Client: My target is guanine nucleotide-binding protein-like 3 homolog: MILASGPMSDASVALKNAVRVESLDDPITPVEAILSRCDKRQIMLKYNIPDFDDTMEFLSLVSKNQGKVKKGGVPDREASARIVLQDWNGGKIKYFTHPPEL

My starting binder is a nanobody: QVQLQESGGGSVQAGGSLTLSCAASGYDFVLGNFGWFRQAPGKENEGVAAIVWIGSETTYADSVKGRFTISRDNAKDTVYLRMNSLKPEDTAIYYCASLGQNKYEGLEPLYWGQGTQVTVSS

Predicted structure:
Amino acid sequence: MILASGPMSDASVALKNAVRVESLDDPITPVEAILSRCDKRQIMLKYNIPDFDDTMEFLSLVSKNQGKVKKGGVPDREASARIVLQDWNGGKIKYFTHPPEL
Amino acid sequence: QVQLQESGGGSVQAGGSLTLSCAASGYDFVLGNFGWFRQAPGKENEGVAAIVWIGSETTYADSVKGRFTISRDNAKDTVYLRMNSLKPEDTAIYYCASLGQNKYEGLEPLYWGQGTQVTVSS
């Protein structure tokens, strides 16, 4: 996408990082919305995980790969969800943009 | 084409209230982030408020906290800025902007509206 020459201003700095991922009551539901916008193969490559069928499996796989496990080896899916949301806020996740082009 | 159209500007006495609207079209509004910016004569652009889709989190410039409220209506694809207790220093052209997830971190304006004038008289 080619952006028109637009204003970049110091004023936009005050509006950055509005989302406090650590304070979200439900970090999993936003991940579900993100995944519905992503190419599955690109997500598998980014997080170095095998194929998955749903968001909970995805988060479990990411948890194991990132070492985010609770007592007994149970995946910490909320911790993994927060990692994904931080990556999203940081612009590190490619998602399909299929905008209505007119 | 992404389009943003502001409305609701005008003149008001100090202490008064106005609500600005920003109608958005041409992209997936529900996952959109939005901000309001303003530019007073002879001054640089200033970020006023932002709302993000994740958790519906909002942030405000210190100069407007407690007086201004940003909100969104996903059914109408519209962002609002409710401005209370207006002061002469709030006089400016107010711009709605869509804020993209950028590759470097945080939010950056990608598309701007045409602006709406707000004038607050003593």

Where do they meet?

Consultant: On a largely helical patch. Numbering runs sequentially along each chain, not by an antibody scheme. In the binder's CDR2, Trp53 rests against target Pro30, Ala33, Ile34 and Trp88, while its neighbours cover target Leu15, Ala18, Val19, Leu24 and Leu85. In CDR1, Asp28 forms a salt bridge with target Arg37. Every structure and outcome here is computed, not measured.

Client: Does glycine 26 to lysine improve affinity?

Consultant: No, predicted affinity drops. Gly26, in CDR1, has no lasting contact with the target, and the lysine variant cannot be placed reliably. Contacts don't explain the loss, though the loop may need glycine's backbone freedom.

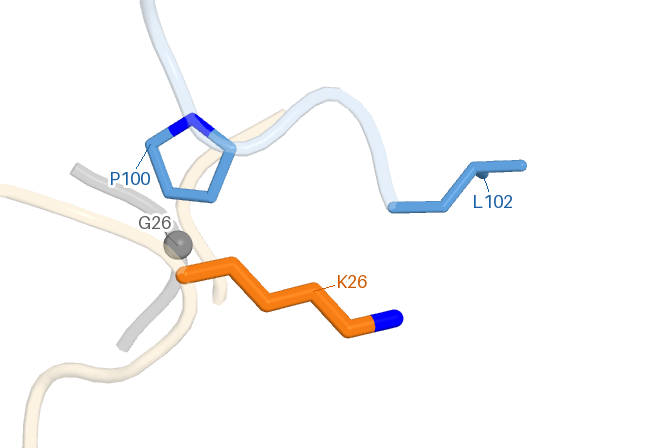
Glycine 26 to lysine, overlaid on the earlier pose, with the old residue gray, the new one orange, and target Pro100 and Leu102 blue. Each close-up shows one of several predicted models, with close polar atoms joined by dashes; the text follows the consensus of the predictions, so the two can differ.

Client: I'm deciding whether to order leucine 110 to valine. Does it bind better or worse than the start?

Consultant: Neither, the prediction is about the same, so leucine stays. The binder shifts, but neither side chain at this CDR3 position holds on to the target.

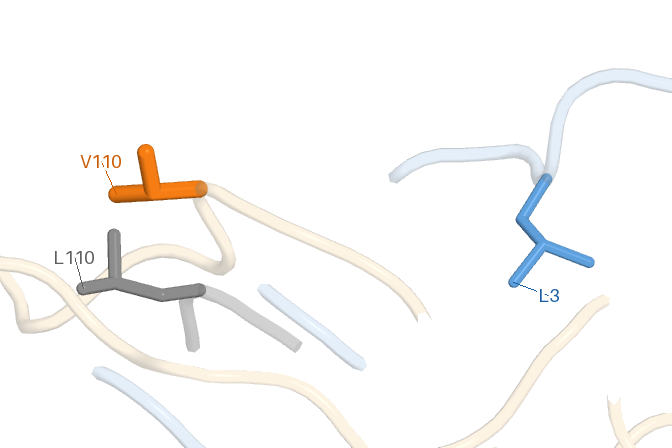
Leucine 110 to valine, with target Leu3.

Client: Would you expect weaker binding from glycine 26 to serine together with isoleucine 54 to valine?

Consultant: Yes, weaker binding is expected. Ile54 in CDR2 nestles against target Leu24, Pro30 and Leu85, and the variant has no dependable pose. Valine may underfill that hydrophobic patch, but losing Gly26 could also be responsible.

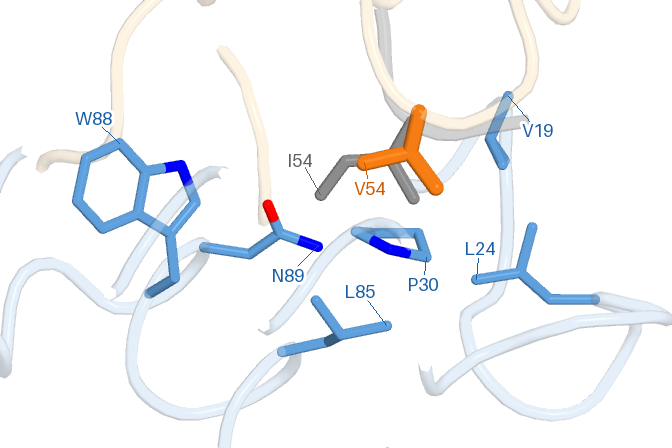
Isoleucine 54 to valine, with target Leu24, Pro30 and Leu85.

Client: Does isoleucine 54 to leucine, with glutamate 57 to tyrosine, improve affinity?

Consultant: No, modelled affinity drops, and the binder's placement becomes uncertain. Leucine branches differently and may fit the same patch poorly. Tyrosine puts a large neutral ring where CDR2's Glu57 only grazes target Ala18, Val19 and Leu24. Either swap could be the cause.

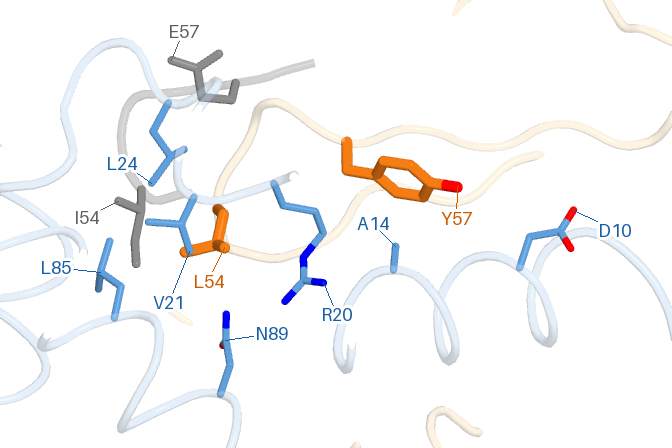
Isoleucine 54 to leucine and glutamate 57 to tyrosine, with target Arg20, Val21, Leu24 and Leu85.

Client: Is valine 52 to serine better or worse than the start?

Consultant: Worse; predicted binding drops. Val52 in CDR2 lies against target Val19, and with serine no clear binding mode emerges. A small polar side chain is probably a poor partner for that nonpolar surface.

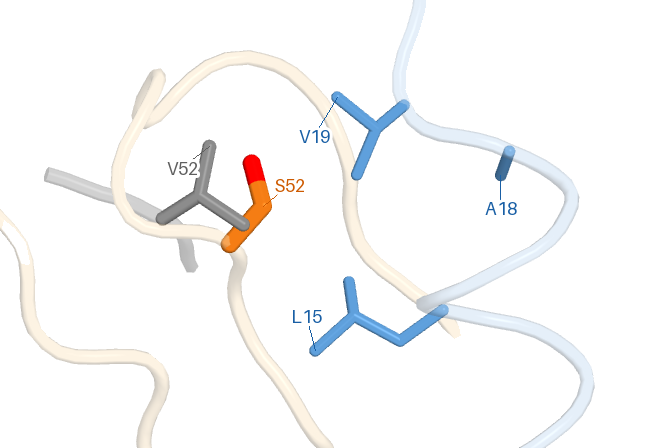
Valine 52 to serine, with target Leu15, Ala18 and Val19.

Client: Would you anticipate glycine 106 to proline binding less well?

Consultant: No, better binding is predicted, and this becomes the best design so far. Neither residue at this CDR3 position keeps contact with the target. The binder repositions, and its Ile54 leaves target Pro30. Proline may stiffen the loop in a useful shape, but the contacts don't account for the gain.

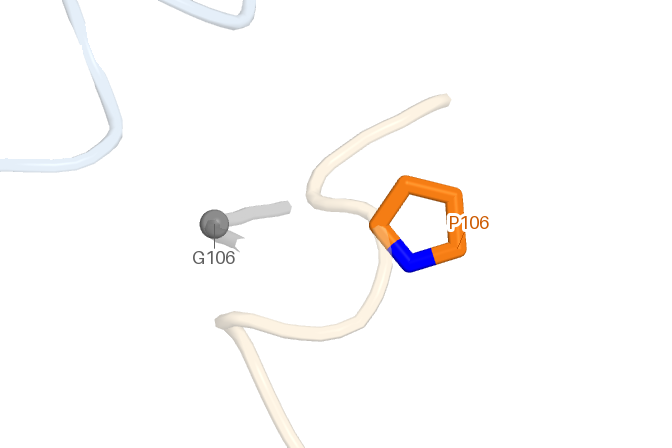
Glycine 106 to proline, with the old binder overlaid on the new pose and no target residue near enough to show.

Client: With Pro106 in place, does asparagine 102 to leucine improve affinity?

Consultant: No, computed affinity drops. Asn102 in CDR3 leans on target Trp88, while the leucine variant finds no convincing fit. Leucine might seem a natural partner for tryptophan, but the loop may depend on asparagine's polar amide or backbone preferences.

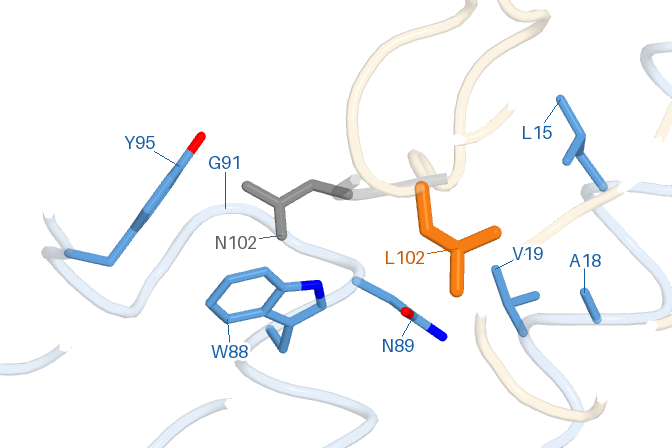
Asparagine 102 to leucine, with target Trp88, Asn89, Gly91 and Tyr95.

Client: If I order glutamate 57 to lysine, is it better or worse than the best design so far?

Consultant: Far worse; predicted binding falls sharply. Binder Glu57 now sits against target Ala18 and Val19, and with lysine the pose is unreliable. Reversing the charge may bring repulsion from nearby target Arg20, although the glutamate shows no salt bridge to it.

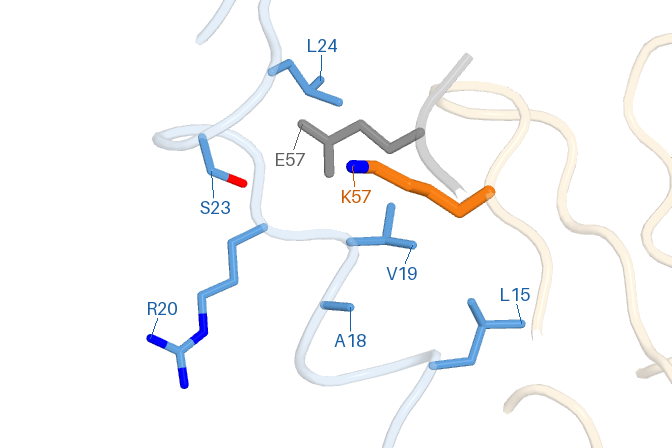
Glutamate 57 to lysine, with target Ala18, Val19 and Arg20.

Client: Should I expect weaker binding from isoleucine 54 to valine by itself?

Consultant: Yes, much weaker binding is expected. In this design Ile54 touches target Val19 and Leu85, and the valine variant cannot be placed with confidence. Valine is just one carbon smaller, which suggests that the patch needs isoleucine's full reach.

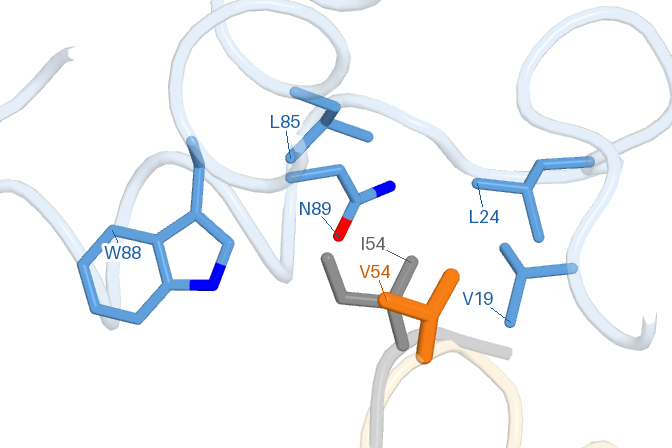
Isoleucine 54 to valine, overlaid on the earlier pose, with target Val19, Leu24 and Leu85.

Client: Does leucine 31 to phenylalanine, plus lysine 103 to leucine, improve affinity?

Consultant: No, predicted affinity drops steeply, leaving no trustworthy pose. Leu31 in CDR1 contacts target Arg37 and Trp88, and Lys103 in CDR3 contacts target Lys16 and Asn89. The ring may crowd the first site, or leucine may suit the polar second site badly; the effects can't be separated.

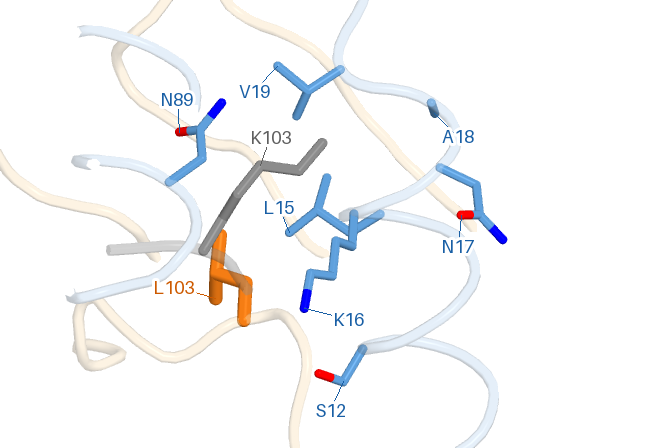
Lysine 103 to leucine, with target Lys16 and Asn89.

Client: What about leucine 31 to isoleucine with proline 109 to phenylalanine: better or worse?

Consultant: Better; modelled binding improves, and both swaps are kept. Ile31 retains target Arg37 and Trp88 and adds Tyr95. In CDR3, Pro109 only brushes target Ser12, whereas Phe109 settles against Ser12 and Leu15. As the pose shifts, binder Asp28 gains a hydrogen bond to the backbone of target His98, and binder Gln101 loses one to target Tyr95. Broader packing may explain the gain, but neither swap can take the credit alone.

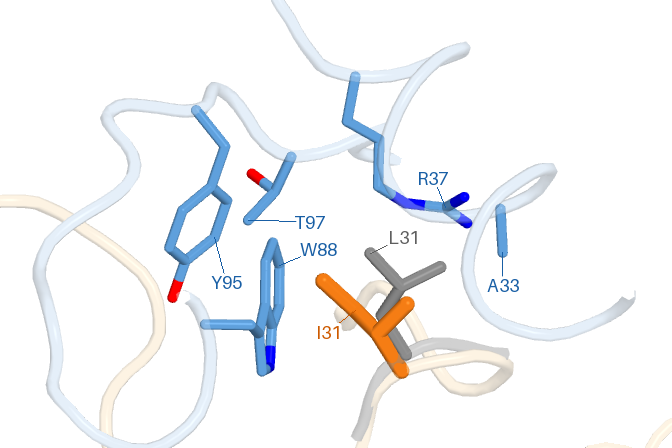
Leucine 31 to isoleucine, with target Arg37, Trp88 and Tyr95.

Client: Would you expect aspartate 28 to serine, with glycine 55 to threonine, to bind less well?

Consultant: Yes, far weaker binding is predicted, with no settled placement. Serine lacks the charge for Asp28's salt bridge to target Arg37, and may also forfeit its contacts with target Thr97 and His98. Threonine adds bulk in CDR2, where Gly55 skims target Leu24. Either could hurt.

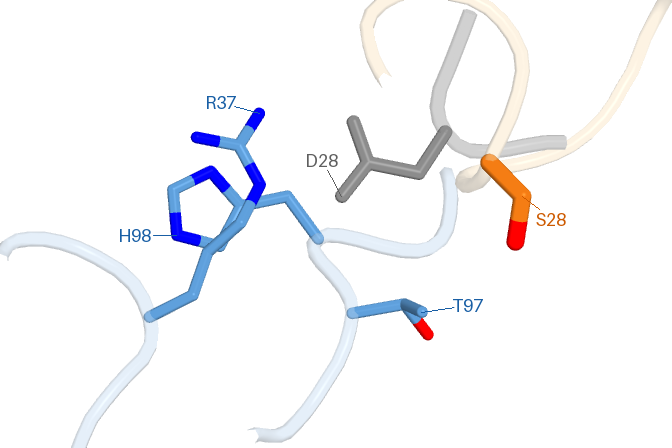
Aspartate 28 to serine, overlaid on the earlier pose, with target Arg37, Thr97 and His98.

Client: Does phenylalanine 34 to leucine improve affinity?

Consultant: No, computed affinity falls a long way. Neither residue at this CDR1 position steadily touches the target, yet the binder moves: its Val52 picks up target Ala18, while its Asp28 loses both packing and hydrogen bond with target His98. The ring probably supports the loop from within.

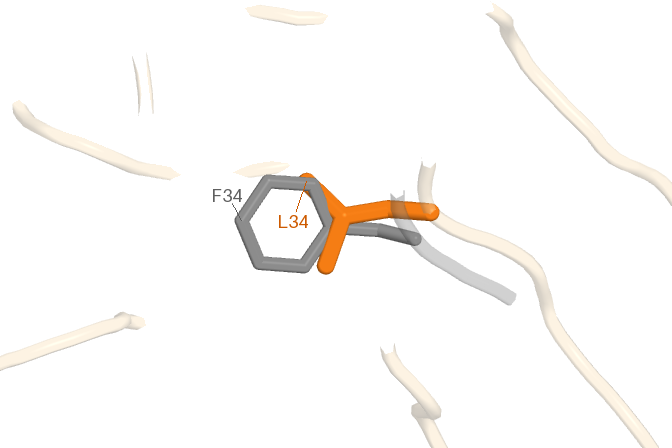
Phenylalanine 34 to leucine, with no target residue close enough to show.

Client: Is tyrosine 27 to asparagine better or worse than the best design so far?

Consultant: Much worse in the prediction, and the pose becomes doubtful. Tyr27 hardly reaches target Pro100, too little contact to explain the loss. Its ring may instead brace CDR1 and position the adjacent Asp28.

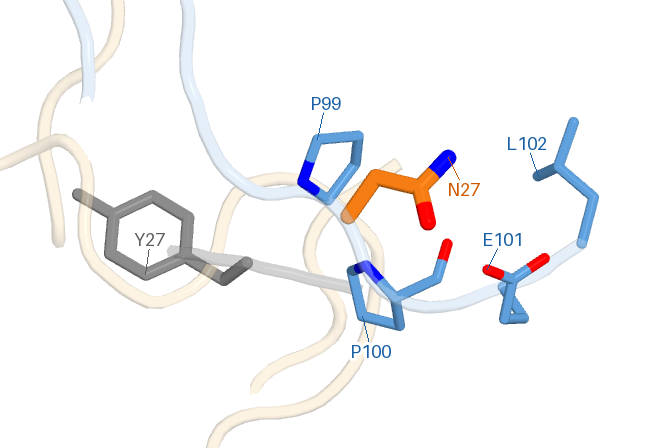
Tyrosine 27 to asparagine, overlaid on the earlier pose, with target Pro99, Pro100, Glu101 and Leu102.

Client: Would you anticipate weaker binding from aspartate 28 to serine alone?

Consultant: Yes, far weaker binding is expected, again without a reliable pose. So this swap is damaging even with Gly55 intact. The likely reason is the missing carboxylate, which pairs with target Arg37 and accepts a hydrogen bond from the backbone of target His98.

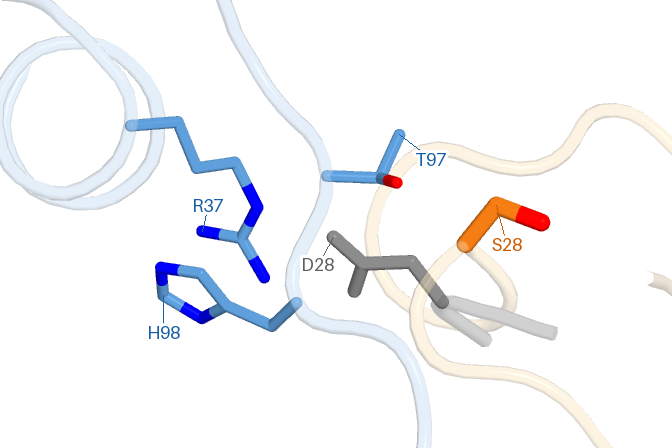
Aspartate 28 to serine alone, overlaid on the earlier pose, with target Arg37, Thr97 and His98.

Client: Does phenylalanine 109 to leucine improve affinity?

Consultant: Yes, predicted affinity improves, and the swap is kept. Leu109 gives up the ring's contacts with target Ser12 and Leu15 and makes no stable ones of its own. However, framework Phe37 now meets target Met8, and binder Gln101 rests against target Trp88 and hydrogen bonds to it. The smaller side chain may let these residues settle closer.

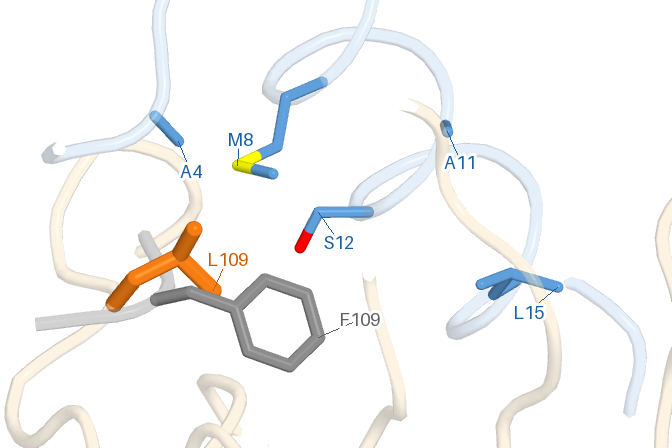
Phenylalanine 109 to leucine, with target Met8, Ser12 and Leu15.

Client: Which design is best overall?

Consultant: The one carrying leucine 31 to isoleucine, glycine 106 to proline and proline 109 to leucine. It is predicted to bind far better than the start, with moderate confidence in its interface. Its sequence is: QVQLQESGGGSVQAGGSLTLSCAASGYDFVIGNFGWFRQAPGKENEGVAAIVWIGSETTYADSVKGRFTISRDNAKDTVYLRMNSLKPEDTAIYYCASLGQNKYEPLELLYWGQGTQVTVSS

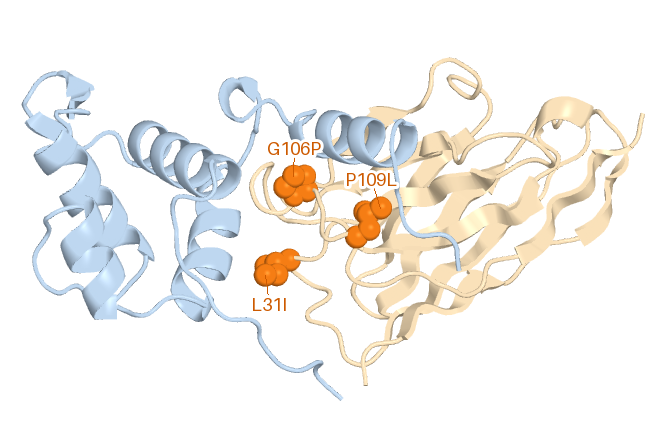
The whole final complex, with the target pale blue, the binder pale orange, and the changed side chains Ile31, Pro106 and Leu109 as orange spheres.

Client: So what does this target want from a binder?

Consultant: The predictions favor a hydrophobic CDR2, with Val52 on target Val19, Trp53 against target Pro30, Ala33, Ile34 and Trp88, and Ile54 reaching target Leu85. In CDR1 they favor an acidic Asp28 facing target Arg37, and an aliphatic Ile31 spanning target Arg37, Trp88 and Tyr95. CDR3 supplies hydrogen bonds, from Gln101 to target Trp88, the Asn102 backbone to target Lys16, and Glu105 to target Tyr95. Framework Phe37 and Trp112 cover target Met8. Of these, the binder's Phe37, Trp53, Gln101, Glu105 and Trp112 are never varied, so their case rests on contacts alone.

Away from direct contact, the predictions favor proline at binder position 106, leucine over phenylalanine at 109, glycine at 26 and aromatic rings at 27 and 34. They argue against removing the charge at 28, a small polar residue at 52, a shorter side chain at 54, a positive charge at 57 and leucine at 102.